Designing a minibinder against an acyl carrier protein

The target is an acyl carrier protein from Saccharomonospora, and the binder is a helical miniprotein of 93 residues.

Target sequence: MTTFGLEDLKRLLTSDSNTGDGSEITESSLTDEFTELGYDSLALLELVSKVEREFGIKLPDDALENMLTPKSTVDYISARIAEKEENRT

Starting binder: SVKREIYDKLREAVEFYLMLRKAKARGEEIMSDEEAKRELREYVREIAGLAKDNPEIQRLASELLDLIEKRKVSEILDDIMDKLLGVRAVLRQ

The site combines the target's hydrophobic Leu42, Leu45 and Leu64 with polar Ser41 and many charged residues, including Asp16, Asp40, Glu46, Lys58, Asp61 and Glu65. The binder meets it with helices 1 and 4. All structures and outcomes here are model predictions, not experimental results. Mutations are always in the binder, and each design is built from and compared with the baseline, the best design so far.

1. V14A and M81F alter binder Val14, which rests against target Ser41, Leu42 and Leu45, and binder Met81, which also meets Leu45. For this binder, the pair is predicted to hinder binding greatly. Ala14 only grazes its three partners, Phe81 contacts target Leu45 and Ser49, and binder Arg92 loses its salt bridge to target Glu46. A hollow left over the leucines is a plausible cause, though the bulky phenylalanine may contribute.

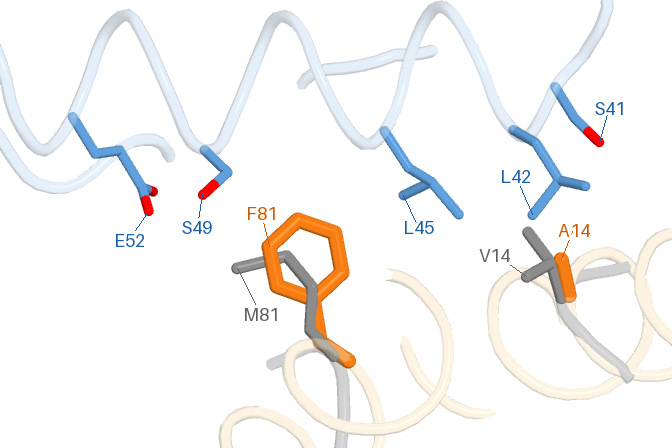
V14A and M81F near target Ser41, Leu42, Leu45 and Ser49, with old side chains gray, new ones orange and target residues blue. The close-ups each come from a single predicted structure, whose polar contacts are dashed; the text counts only contacts that most of the models share.

2. Y7A replaces a tyrosine that hydrogen-bonds to target Asp40 and lies against target Leu42. Here is what it does in the model: it lowers affinity. Ala7 makes no lasting contact, and binder Val14 slips off target Ser41 and Leu45. The tyrosine probably steadies this end of helix 1, with a ring for the leucine and a hydroxyl for the acid.

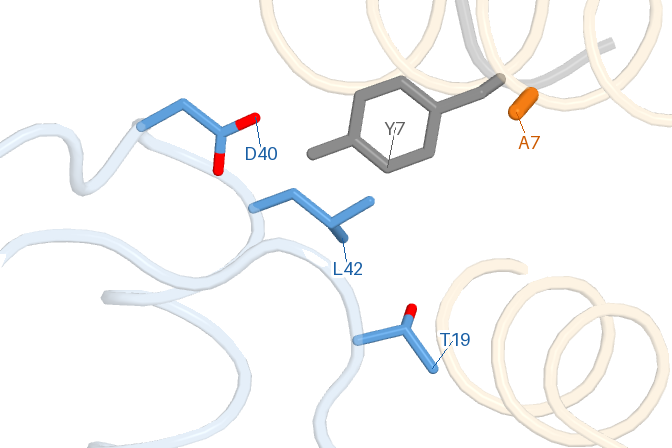
Y7A beside target Thr19, Asp40 and Leu42.

3. D78Y and R88I change two salt-bridging residues: binder Asp78 pairs with target Lys58, and binder Arg88 pairs with target Glu46 while leaning on Leu42. The variant is one to drop, as it is predicted to bind worse. Tyr78 hydrogen-bonds to target Glu52 and rests on Lys58, while Ile88 still touches Leu42 and Glu46. Both charge pairs vanish, and binder Tyr17 leaves target Leu45. The contacts gained apparently do not compensate, but either mutation could be responsible.

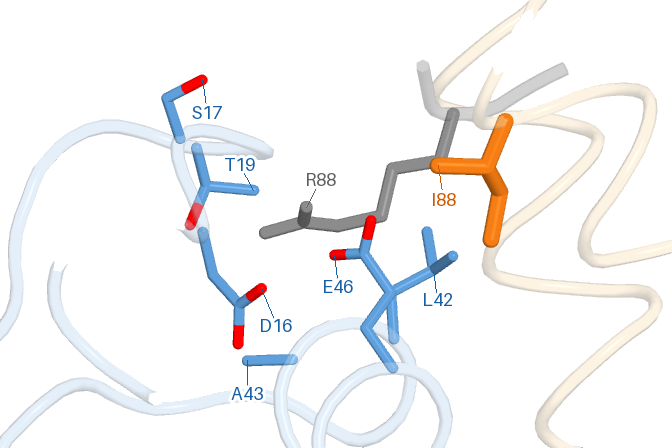
R88I with target Leu42, Ala43 and Glu46 and loop residues Asp16, Ser17 and Thr19.

4. V14P and L77F change the valine over target Ser41, Leu42 and Leu45, along with a leucine that has no regular target contact. The computed verdict is strongly destabilizing for binding. The model cannot place this binder with confidence, so there are no new contacts to read. Proline lacks the backbone NH that a helix needs and may distort helix 1, although Phe77 could also disturb the fold.

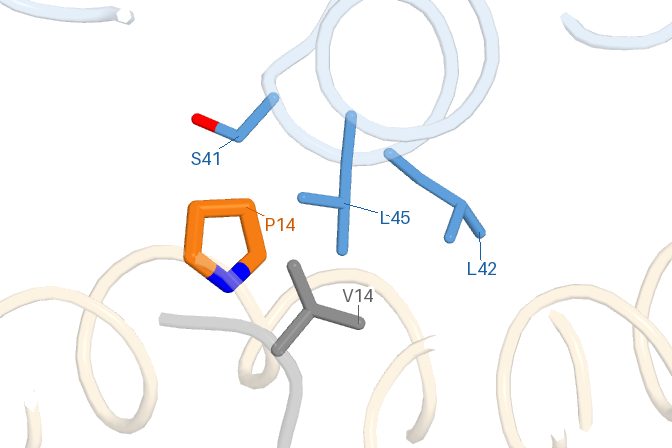
V14P, overlaid on the earlier design's pose, with target Ser41, Leu42 and Leu45.

5. R92G removes an arginine near the binder's C-terminus that lies against target Asp16, hydrogen-bonds to its backbone and forms a salt bridge with target Glu46. The verdict is improved predicted binding, and R92G enters the baseline. Gly92 has no persistent target contact, and binder Arg21 loses a hydrogen bond to the backbone of target Asp61. The contacts do not explain this gain.

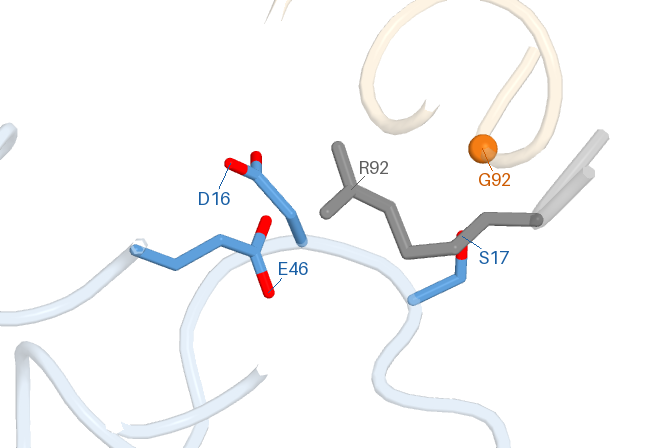
R92G near target Asp16, Ser17 and Glu46.

6. R11K and E15Q come next. In the new baseline, binder Arg11 rests on target Asp40, and binder Glu15 just brushes target Ser41. With both mutations, binding is expected to decrease. Lys11 forms a salt bridge with Asp40 and touches target Leu42, Gln15 loses contact, and binder Tyr7 gives up its hydrogen bond to Asp40. The new salt bridge may come at the tyrosine's expense, though Gln15 could also matter.

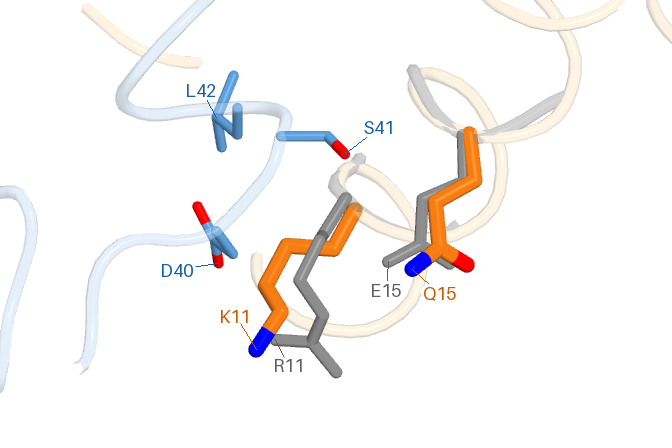
R11K and E15Q facing target Asp40, Ser41 and Leu42.

7. R11Q and A25P replace the arginine on target Asp40 and an alanine tucked against target Asp61 and Asp62. Together they are predicted to hinder binding. Gln11 stays on Asp40 and adds hydrogen bonds to target Ser41 and the Leu42 backbone, while Pro25 keeps the alanine's partners. The contacts alone suggest no loss, so the cost may be helix strain from proline or the missing positive charge near Asp40.

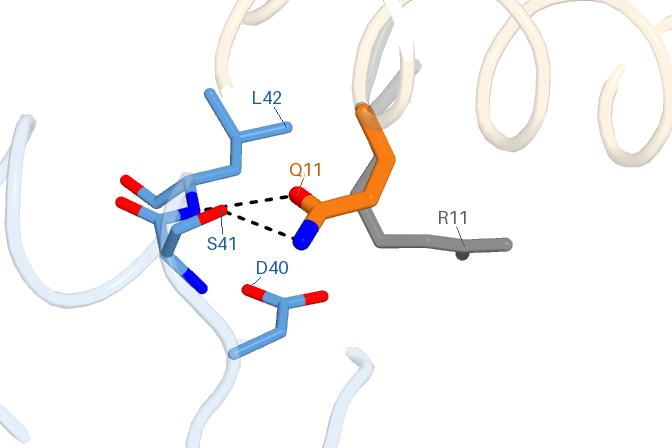
R11Q with target Asp40, Ser41 and Leu42.

8. R26E and R88I replace two arginines. Binder Arg26 pairs with target Glu65, while binder Arg88 pairs with target Glu46, covers Leu42 and hydrogen-bonds to the Ser17 backbone. The modelled effect is lower affinity. Glu26 makes no stable contact, Ile88 meets target Leu42, Leu45 and Glu46, and the binder shifts, pulling its Tyr7 off target Thr19, Asp40 and Leu42. Repulsion between Glu26 and Glu65 is plausible, but Ile88 has now appeared in two weaker designs.

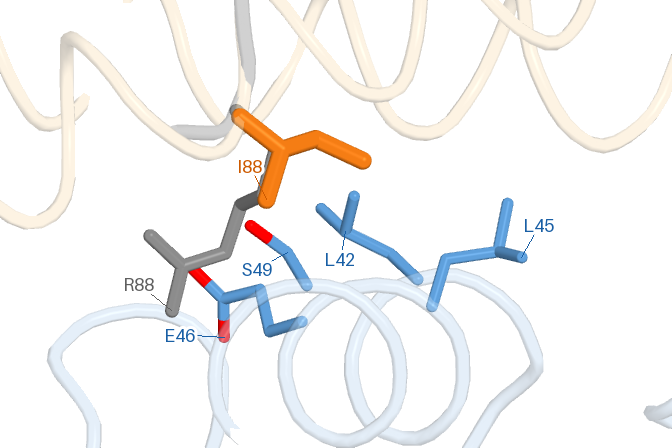
R88I, with the old binder overlaid on the new pose, near target Leu42, Leu45, Glu46 and Ser49.

9. E15M changes a glutamate that only skims target Ser41. This variant is dropped, with far worse predicted binding. Met15 skims the same serine, so the contacts offer no explanation. Perhaps this polar edge suits an acid better than a hydrophobic side chain, which would also fit the earlier loss with Gln15.

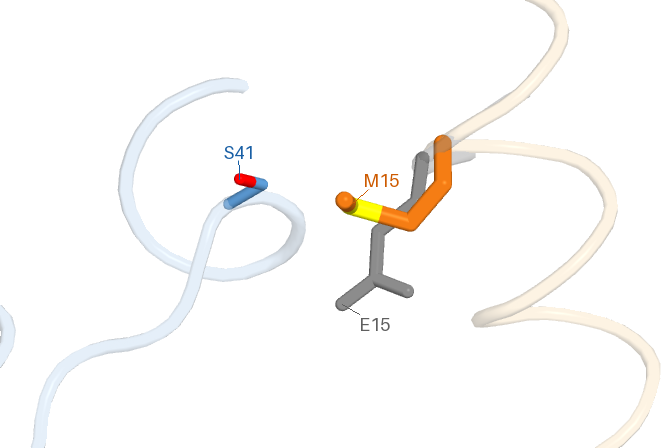
E15M beside target Ser41.

10. R26H and G92K alter the arginine paired with target Glu65 and the glycine that has no steady partner. The change is computed to stabilize binding, and both mutations join the baseline. His26 hydrogen-bonds to Glu65, and binder Lys22 regains a salt bridge there. Lys92 lies against target Asp16, hydrogen-bonds to its backbone and pairs with target Glu46, despite nearby target Lys50. Either site could supply the gain. Since Arg92 made similar contacts and was better removed, those contacts alone are an incomplete explanation.

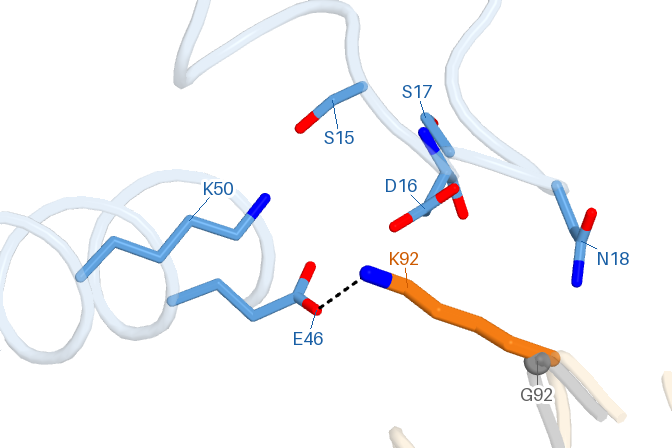
G92K with target Glu46, Lys50 and the loop from Ser15 to Asn18.

11. Y7F and L18D change binder Tyr7, which touches target Thr19 and Leu42 and hydrogen-bonds to Asp40, and binder Leu18, which sits on target Leu64. The verdict is sharply reduced predicted binding, and no reliable placement of the binder emerges. Phenylalanine lacks the hydroxyl for Asp40, while aspartate would put a charge against a leucine on an already acidic surface. Either could undermine the interface.

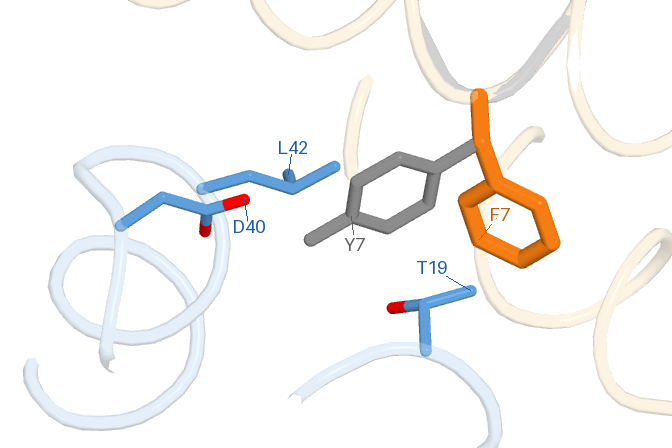
Y7F, superimposed on the earlier design's pose, with target Thr19, Asp40 and Leu42.

12. L60Y changes a leucine in binder helix 3 that has no lasting contact with the target. Binding is expected to stay about level with the baseline, which is retained. Tyr60 also makes no contact, so the ring appears to be tolerated away from the interface.

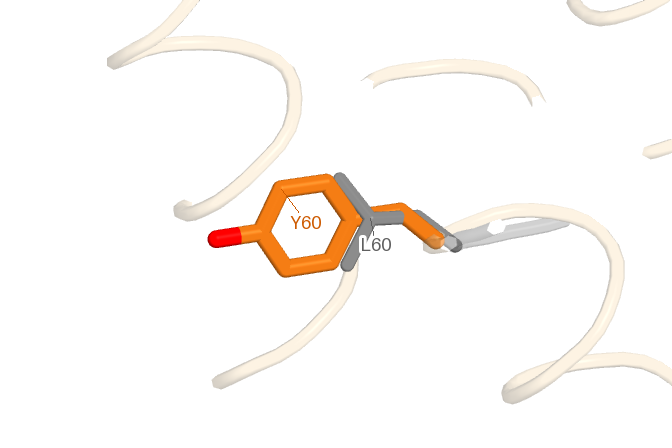
L60Y, with no target residue close enough to draw.

13. K24R and R88Y replace the lysine paired with target Asp61 and the arginine that covers target Leu42 and pairs with Glu46. The combination is predicted to be roughly binding-neutral and is not carried forward. Arg24 preserves the salt bridge to Asp61. Tyr88 lies against Leu42 and Glu46 without a charge pair, suggesting that a large side chain's packing can suffice here.

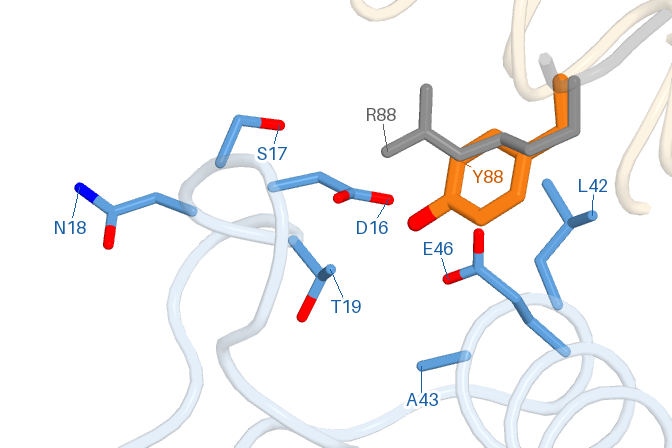
R88Y among target Asp16, Ser17, Thr19, Leu42 and Glu46.

14. V44A and R88Y combine a change in binder helix 2, where Val44 has no regular target partner, with replacement of the same arginine over target Leu42 and Glu46. In the model, this leaves affinity about unchanged, and the baseline stands. Ala44 makes no contact, and Tyr88 packs as before. Two level results suggest that the salt bridge is dispensable, so its loss alone probably does not explain the Ile88 designs.

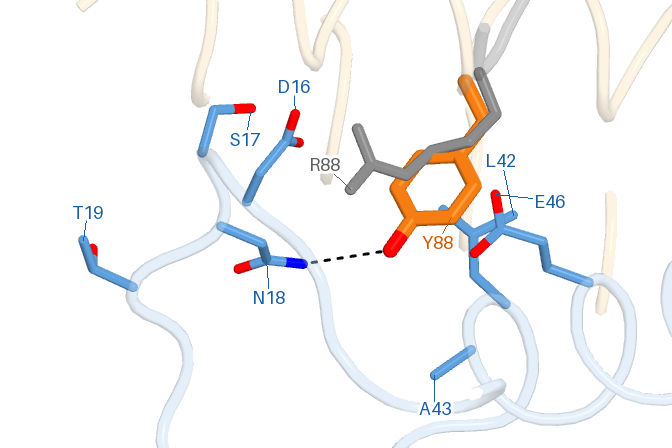
R88Y, in the design with V44A, near target Leu42, Ala43 and Glu46.

15. K22A and R45E replace binder Lys22, which rests on and pairs with target Glu65, and binder Arg45, which has no steady target contact. The variant brings no clear predicted gain or loss and is set aside. Ala22 hardly reaches Glu65, binder Glu45 makes no contact, and binder Lys24 loses its salt bridge to target Asp61. These peripheral charge pairs seem to add little, perhaps because water competes for them.

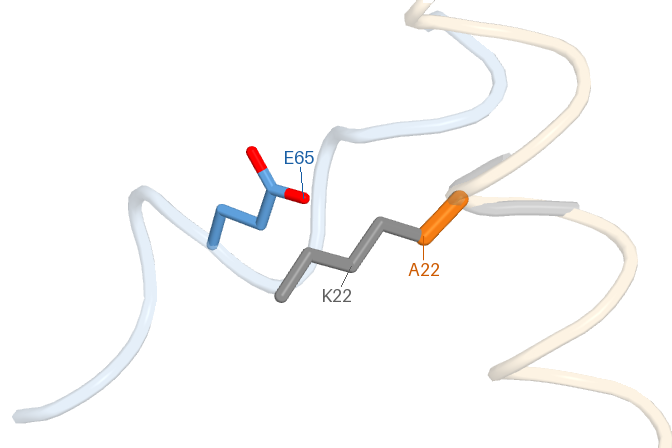
K22A opposite target Glu65.

16. L18F and L85F enlarge binder Leu18, on target Leu64, and binder Leu85, on target Leu45 and Glu46. The modelled result is strongly destabilizing for binding. Phe18 trades Leu64 for Leu45, while Phe85 leaves Leu45 and meets target Glu46 and Ser49. Despite some new polar contacts, binder Val14 loses target Ser41 and binder Tyr17 loses Leu45. One or both rings probably crowd a closely fitted patch.

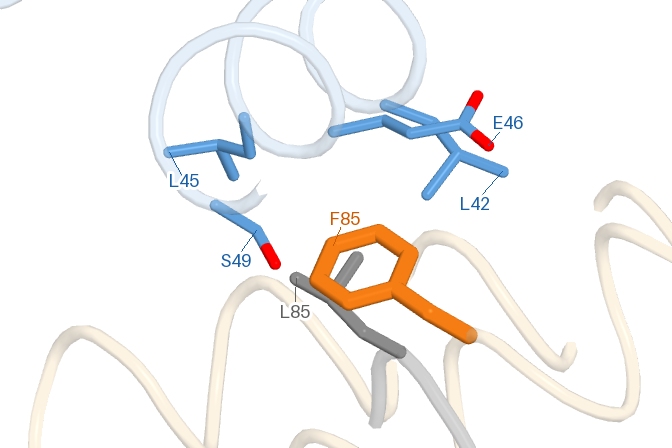
L85F with target Leu42, Leu45, Glu46 and Ser49.

17. E42D shortens a glutamate in binder helix 2 that has no persistent target contact. The verdict is essentially unchanged predicted binding, so the glutamate stays. Binder Asp42 keeps the charge and likewise finds no partner, which probably explains the level result.

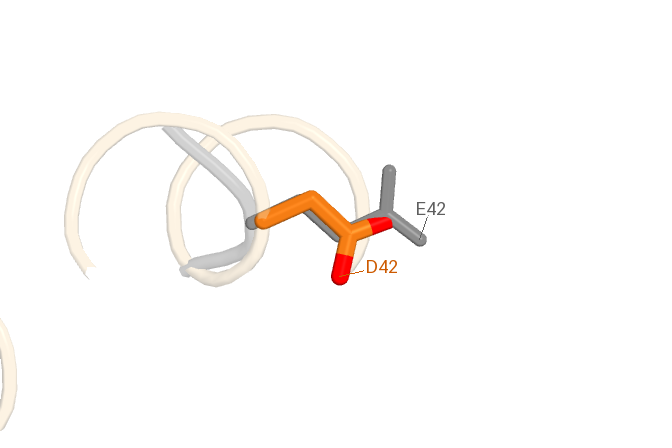
E42D, with no target residue near enough to show.

18. L18M and K24V change the leucine on target Leu64 and the lysine paired with target Asp61. Binding is expected to fall below the baseline. Met18 touches target Ser41 and Leu64, Val24 only grazes Asp61, and binder Asp78 comes close to that like-charged residue. The Lys24 salt bridge was lost harmlessly in design 15, so methionine's fit, valine's low helix propensity or the new repulsion may matter more.

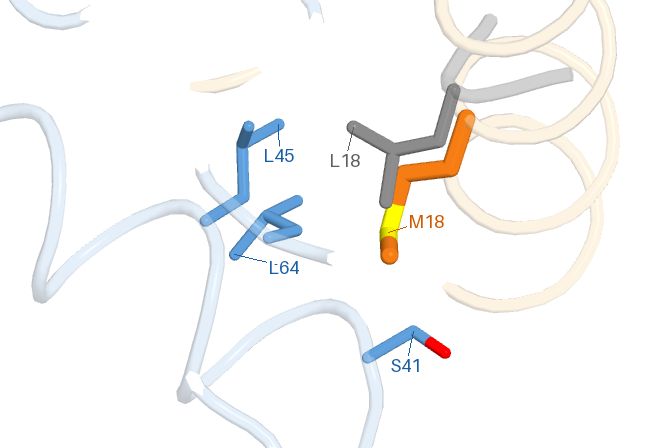
L18M with target Ser41, Leu45 and Leu64.

19. D66E lengthens an aspartate in binder helix 3 with no regular target partner. It is predicted to be about neutral for binding and is not kept. Glu66 also stays clear of the target, as expected for a conservative change outside the interface.

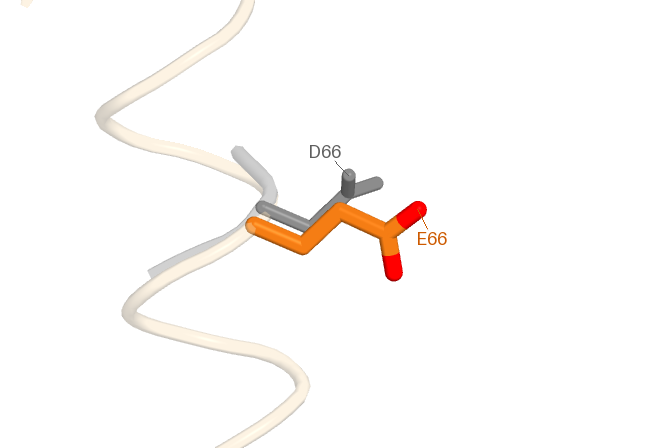
D66E, with no target residue within drawing range.

The best design overall is design 10, which differs from the start by R26H and R92K, the latter reached by way of glycine. It is predicted to bind far better than the starting binder, with a confidently modelled interface.

Final binder: SVKREIYDKLREAVEFYLMLRKAKAHGEEIMSDEEAKRELREYVREIAGLAKDNPEIQRLASELLDLIEKRKVSEILDDIMDKLLGVRAVLKQ

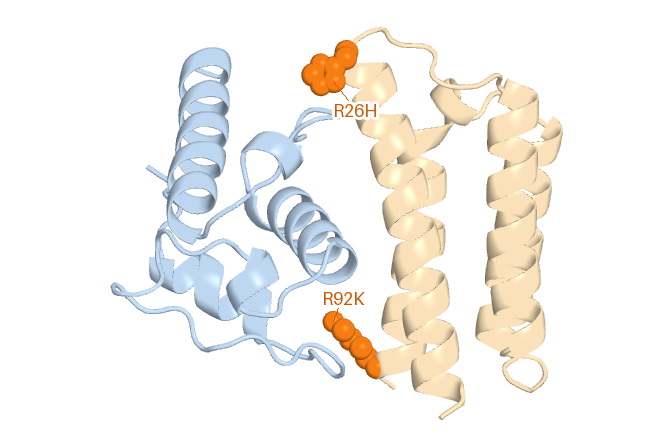
The final complex, with the target pale blue, the binder pale orange and side chains that differ from the start as orange spheres.

The predictions favor a snug hydrophobic cover for target Leu42, Leu45 and Leu64, supplied by binder Leu10, Val14, Tyr17, Leu18, Met81 and Leu85. Designs that alter Val14, Leu18, Met81 or Leu85 all fare worse, though always with two mutations at once. Single mutations give clearer support for binder Tyr7, with its ring on Leu42 and hydroxyl on target Asp40, and for binder Glu15, whose few contacts understate its apparent importance.

Around this center, the favored binder offers mostly basic or hydrogen-bonding side chains to the target's acids: Arg11 at Asp40, Arg21 at Asp61, His26 at Glu65 and Lys92 at Asp16 and Glu46. Binder Asp78 complements target Lys58. Binder position 88 accepts arginine or tyrosine, the salt bridges from positions 22 and 24 appear optional, and the mutations tried in helices 2 and 3 seem to matter little. The predictions argue against proline in helix 1, cavities or extra aromatic bulk over the target's leucines, and new acids facing Leu64 or Glu65.